# Designing a minibinder against a DUF484 domain-containing protein

The target was a DUF484 domain-containing protein from Oceanospirillales.

Target sequence: MENARRNDQLFGKSRRLVLALVGARNWLDAQAALDDSLRSDFGVDAWAMLHFTERQLEHPLIAIRNTDKQRSVHRLFKGHRAICGQLPEADIAHLLGQEATECRSVAAAQIRGKDNLGVLTVASEDPGYYRSSMDTLFLDYISDVLALRLPQIPVS

Starting binder sequence: MSDRDKQKIKELLKQAFRRVVIKLLKIAQDSDPEDVEELMEAVFEDFKKEINEIGEDPDLKEEVEELEEEVELFMEFLLEVGKSR

Folding the sequences together gives this model.
Amino acid sequence: MENARRNDQLFGKSRRLVLALVGARNWLDAQAALDDSLRSDFGVDAWAMLHFTERQLEHPLIAIRNTDKQRSVHRLFKGHRAICGQLPEADIAHLLGQEATECRSVAAAQIRGKDNLGVLTVASEDPGYYRSSMDTLFLDYISDVLALRLPQIPVS
Amino acid sequence: MSDRDKQKIKELLKQAFRRVVIKLLKIAQDSDPEDVEELMEAVFEDFKKEINEIGEDPDLKEEVEELEEEVELFMEFLLEVGKSR
């Protein structure tokens, strides 16, 4: 019952984010859309997107991080597309960086286009907040949208 | 029907919605602009048939109608964005 109500709310909020991502014209717009939606609508305590590339963005973004450490991140998923729950501090740091020091539960999804393009992670200070596969359904959806949009957004 | 059964059907409806959104995005990004509207309309008609089959129970009528409206609005948004690109 509680999961059904929460899942309905997550579904509705993801629709608004998808519209903003479709309208994003550059990486700064994409970060602003994600930040506004995830913090304002979803109420996450922290979020990050890892982008698997050796290129650096012209203007560093707080929450979107380039990385070439794909193997170490990939092993966190153990063959699954998405994960959620309480993770070891080191795993949280791989996904979210230092700004997530207070976070106790996460939900993360791989962004899979032709290749694995990255990982989108959300986190909460509440250890029980992200605890079920329903929490990853909205991230899977957003990650599918990102897999289509990221290649279309100019890097430079 | 039971709450468990209803929840399972709602998940199927959400999965169909997710699939149609991805199909519409692929059309908007990959197809020739002159073909986009026709292709999207075909995908939308297939989506409507699918969700009416999945959610045929009268208890789910409002959810099916809401999903149809949401996909129609999203399709209109994609067509508008495509005009400025």

All structures and outcomes described here were computed predictions, not experimental measurements.

## 1. R18V

Replacing binder R18 with valine lowered the predicted affinity. In the starting design, this helix 1 arginine lay against target Y141. The mutant could not be placed reliably on the target, but a short, branched valine plausibly covered less of the aromatic ring. The starting design remained the current lead.

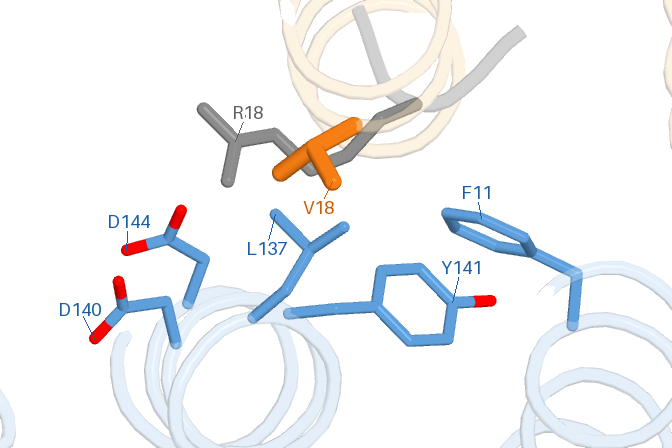
R18V beside target L137, Y141 and D144, with the old side chain in gray, the new one in orange and target residues in blue. Dashes in these pictures mark polar contacts in a single prediction; a bond that most other predictions lack is treated as absent in the text.

## 2. R18N, I22V and L25F

The mutant combining R18N, I22V and L25F was expected to be less able to bind the target. Along binder helix 1, R18 had touched target Y141, I22 had met D144, V145 and L148, and L25 had rested on V145 and L148. No dependable complex emerged, and this mutant alone could not apportion the loss.

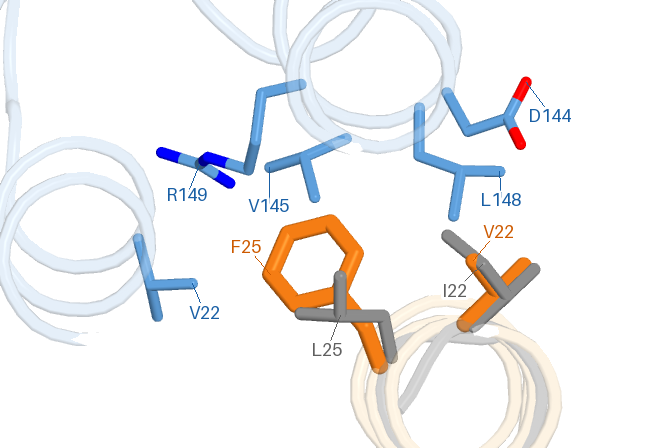
L25F and I22V, overlaid on the earlier design's pose, near target D144, V145 and L148.

## 3. L25D

The L25D mutant was predicted to bind less tightly than the current lead. Binder L25 had sat against the nonpolar target residues V145 and L148. The new arrangement was uncertain, but burying a charged aspartate there would probably have cost both hydration and hydrophobic contact.

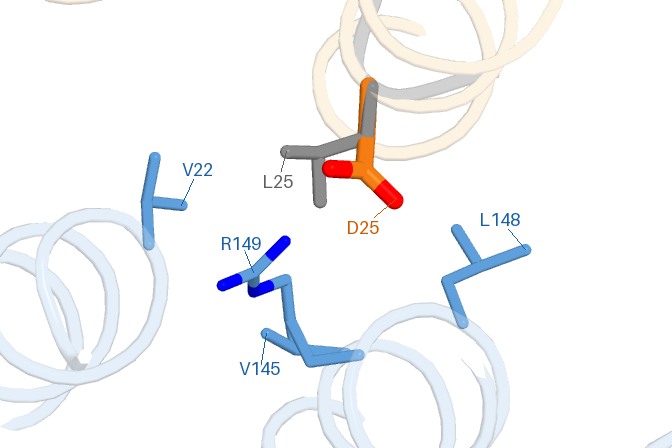
L25D, superimposed on the earlier design's pose, with target V22, V145, L148 and R149.

## 4. R18N

On its own, R18N reduced the computed affinity. The modelled complex was too uncertain to show what became of the contact with target Y141. Since both nonpolar valine and polar asparagine fell short, the reach of the binder's arginine seemed to matter.

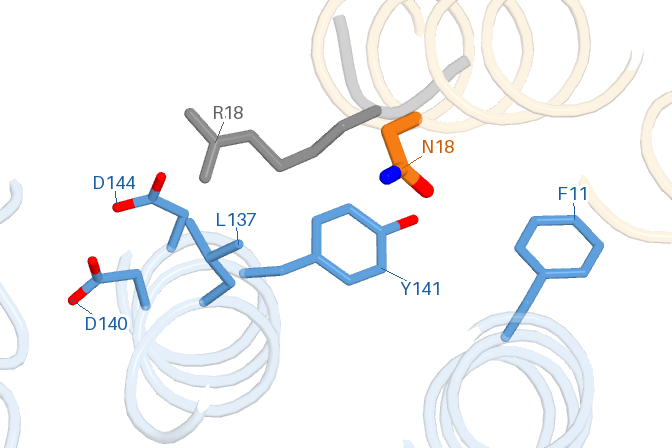
R18N with target L137, D140, Y141 and D144.

## 5. L25F

L25F alone was predicted to leave the binder less able to engage the target. No trustworthy placement was found. Phenylalanine preserved hydrophobicity, so the loss suggested that the surface at target V145 and L148 also favored the size and shape of leucine.

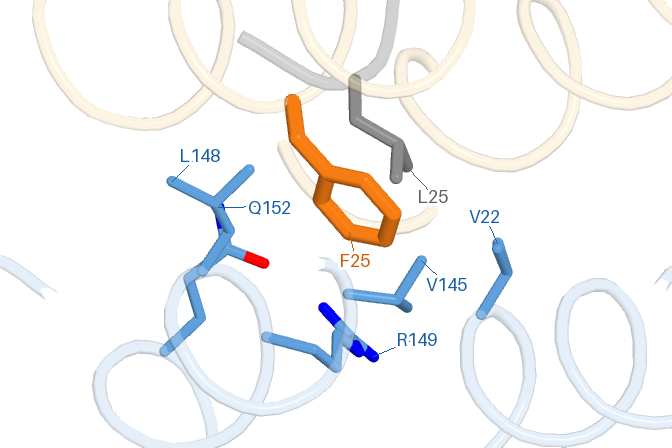
L25F near target V22, V145, L148 and R149.

## 6. F17L

The F17L complex was modelled as weaker than that of the current lead. F17, on binder helix 1, had nestled against target F11 and R15. An aromatic ring can pair with both another ring and an arginine, which leucine presumably did less well, although the mutant's contacts were unresolved.

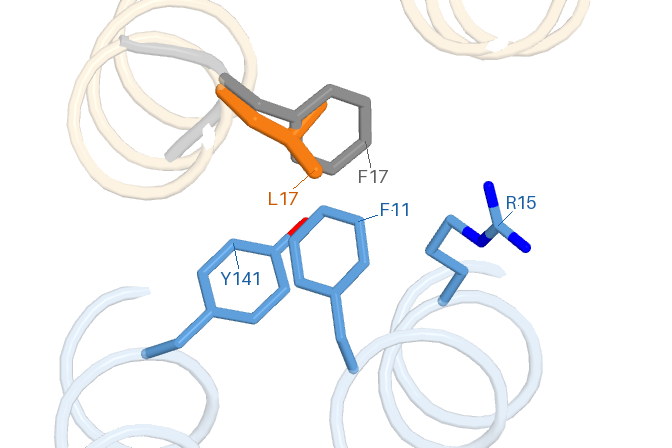
F17L, laid over the earlier design's pose, with target F11, R15 and Y141.

## 7. R18T, V21H and E66Q

Together, R18T, V21H and E66Q lowered the predicted affinity. Binder R18 and V21 had both leaned on target Y141, whereas E66, on helix 3, had only grazed target R15. Disturbed packing around Y141 was a reasonable guess, but there was no reliable structure and none of these replacements was tested alone.

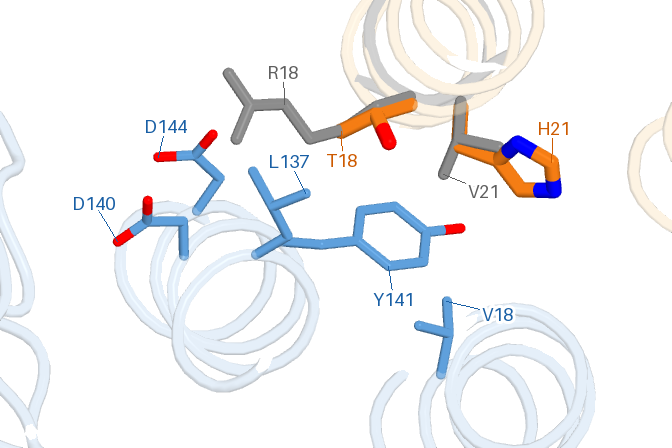
R18T and V21H, overlaid on the earlier design's pose, near target V18, L137 and Y141.

## 8. E11Y, F17N and I22V

The mutant carrying E11Y, F17N and I22V was expected to bind less well. Binder E11, on helix 1, had hydrogen-bonded to target N7, while F17 and I22 had supplied packing. The binding geometry was left undetermined. Losing the F17 ring may have contributed, as with F17L, but the effects could not be separated. The starting design was still the current lead.

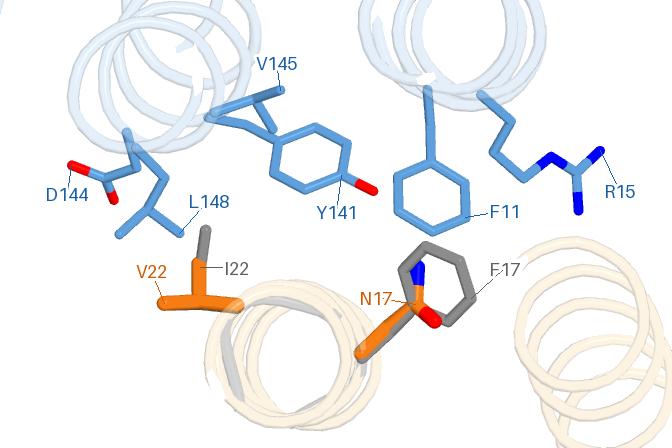
I22V and F17N, superimposed on the earlier design's pose, with target F11, R15, D144, V145 and L148.

## 9. F77R

The F77R mutant was predicted to bind far more tightly than the current lead. On binder helix 3, F77 had contacted target L19 and V22, and arginine kept only the V22 contact. Elsewhere, binder loop residue R85 no longer sat near the like charge of target R149.

Reduced repulsion may have helped, and arginine could have offered its aliphatic stem to V22 while leaving its charge in water. Still, the contacts did not fully explain so large a gain. F77R was carried forward in the current lead.

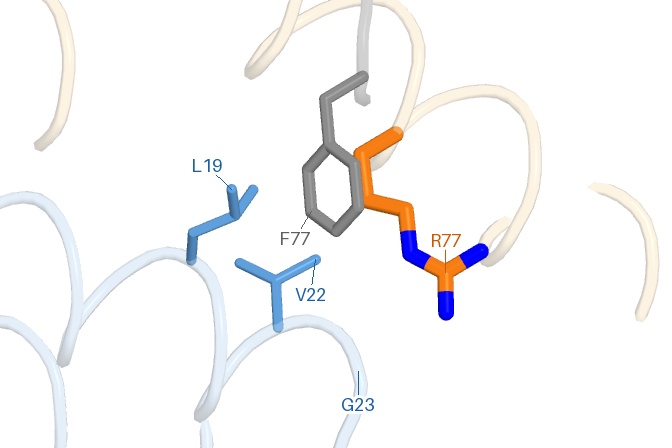
F77R beside target L19, V22 and G23.

## 10. K14Q, R18L and E66D

Adding K14Q, R18L and E66D sharply lowered the computed affinity. K14, on binder helix 1, had formed a salt bridge with target D8 and touched F11. Glutamine gave up the bridge and lay against target L10 and F11. Binder L18 still reached target Y141, and position 66 had no stable partner before or after. Binder R85 again approached target R149.

The lost bridge, the renewed repulsion and the removal of R18 were all possible causes, with none isolated. These replacements were dropped.

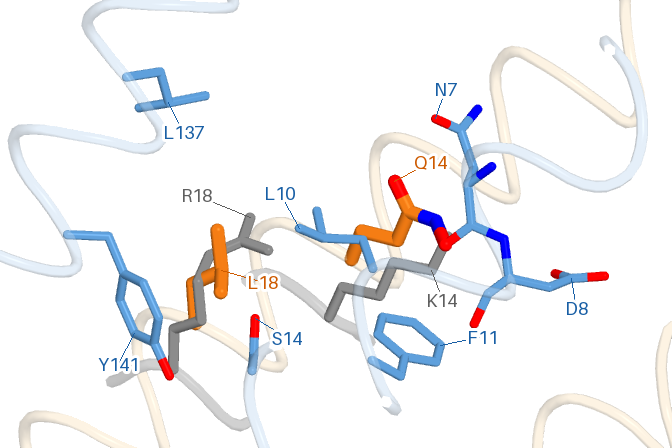
K14Q and R18L with target D8, L10, F11 and Y141.

## 11. V81K

V81K was predicted to leave the binder less able to hold the target. V81, on binder helix 3, had only brushed target V22 and R149. Lysine touched target G23 and hydrogen-bonded to its backbone, while binder L73 gained contact with target L19. These additions did not explain the loss, though partly desolvating the lysine may have cost more than they returned.

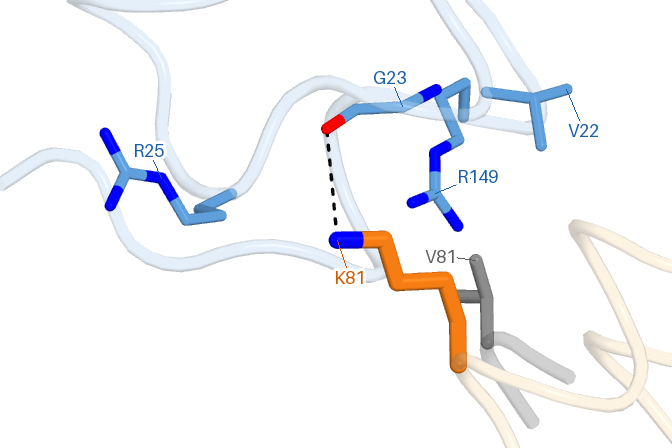
V81K near target V22, G23, R25 and R149.

## 12. K26L

The K26L complex was computed to be less tight than that of the current lead. At this position on binder helix 1, lysine and leucine both rested on target L148, so the contacts offered no explanation. A hydrophobic neighbor was evidently not enough to make leucine preferable.

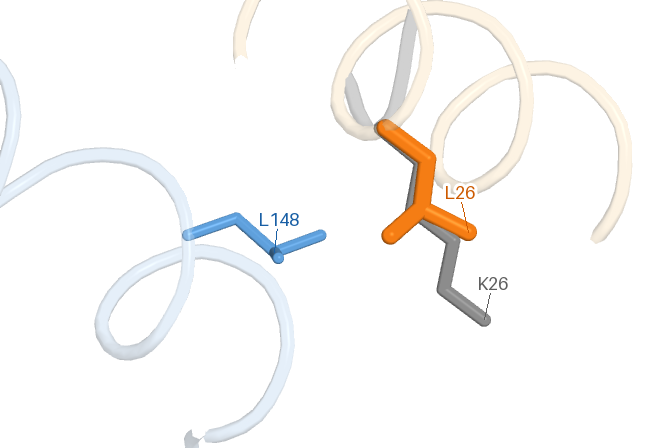
K26L beside target L148.

## 13. E66R

E66R reduced the predicted affinity. Binder E66 had no persistent target contact in the current lead, but arginine brought a positive charge close to target R15. Repulsion was the likely cause, and glutamate was retained.

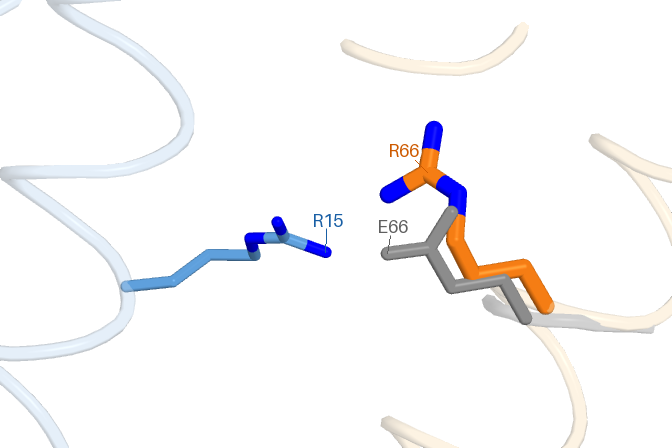
E66R beside target R15.

## 14. K14Q, Q29N and E63F

The mutant combining K14Q, Q29N and E63F was expected to be better able to bind the target. Binder Q14 exchanged the lysine's salt bridge for hydrogen bonds to target N7 and D8, and stayed against F11. Binder K10 took up packing and a salt bridge with target D8, while binder E11 lost its hydrogen bond to N7.

On binder helix 1, N29 preserved the glutamine's hydrogen bond to the target L148 backbone and its contact with Q152. On helix 3, E63 had lacked a regular partner, whereas F63 reached target F11.

Added aromatic packing and the rearranged polar network could both have helped, but no single replacement could be credited. K14Q had also appeared in mutant 10 with different contacts, suggesting that its role depended on its neighbors. All three replacements joined F77R in the current lead.

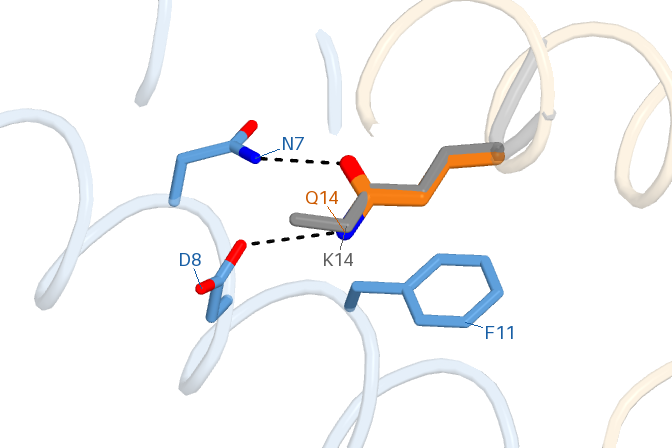
K14Q with target N7, D8 and F11.

## 15. L25R

The L25R mutant was predicted to bind far less tightly than the current lead. Binder L25 had covered target V145 and L148, and no credible placement was obtained with arginine. With aspartate and phenylalanine also disfavored, this patch appeared to suit a medium-sized aliphatic side chain.

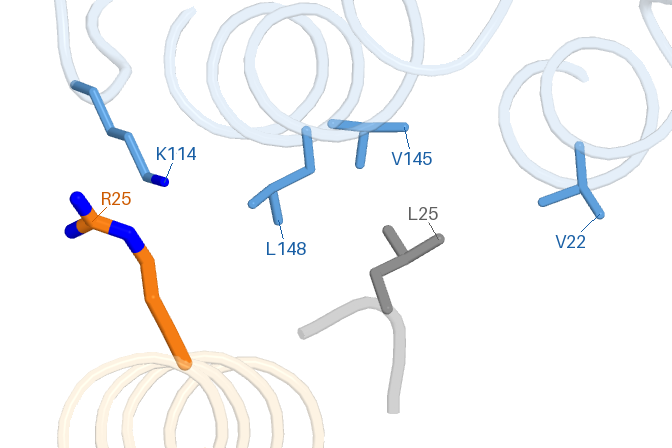
L25R, laid over the earlier design's pose, near target V22, K114, V145 and L148.

## 16. I22F

I22F greatly lowered the modelled affinity. In the current lead, binder I22 fitted against target Y141, D144 and L148. Phenylalanine kept the latter two but lost Y141, and binder K10 ceased to pack against target D8. The bulky ring probably fitted poorly and may have shifted the helix. Isoleucine was retained.

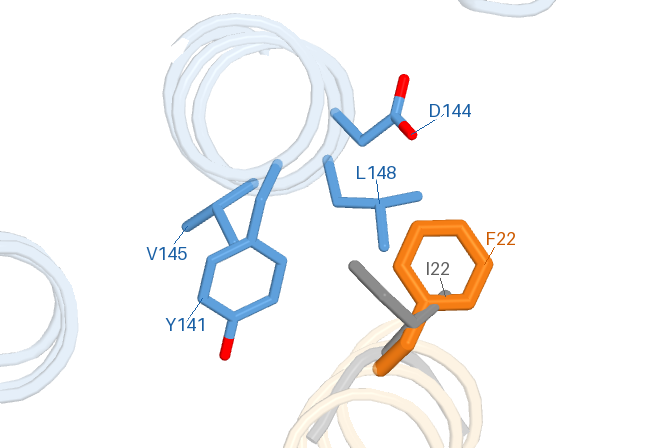
I22F with target Y141, D144, V145 and L148.

## The final design

Mutant 14, carrying K14Q, Q29N, E63F and F77R, was the best overall. It was predicted to bind far better than the starting design, and its interface was modelled with confidence.

Final binder sequence: MSDRDKQKIKELLQQAFRRVVIKLLKIANDSDPEDVEELMEAVFEDFKKEINEIGEDPDLKEFVEELEEEVELFMERLLEVGKSR

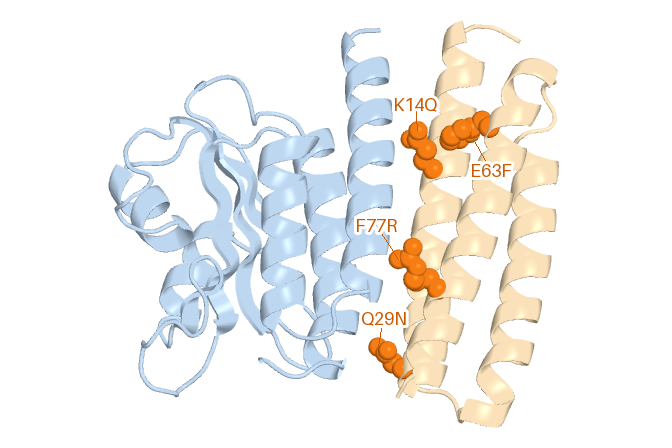
The whole final complex, with the target in pale blue, the binder in pale orange and the side chains that differ from the start as orange spheres.

## What the target favored in a binder

The predictions favored keeping the packing face of binder helix 1: aromatic F17 against target F11 and R15, long R18 against L137 and Y141, and aliphatic I22 and L25 along the target's Y141 to L148 stretch. Binder V21 also met target Y141, and lysine was preferred to leucine at binder position 26.

On binder helix 3, arginine at position 77, beside target V22, gave the only gain traced to one replacement. Binder E66, which formed a salt bridge with target R15 in the final model, was preferred to arginine. Binder L67 and F74 supplied nonpolar packing but were never varied. Aromatic F63 and the hydrogen-bonding amides Q14 and N29 were favored as a set.

The predictions argued against shortening binder R18, removing the ring at 17, introducing phenylalanine at 22 or 25, placing either charge at 25, or putting lysine at 81. They also disfavored a positive charge at 66 near target R15, although the best design tolerated binder R85 near target R149.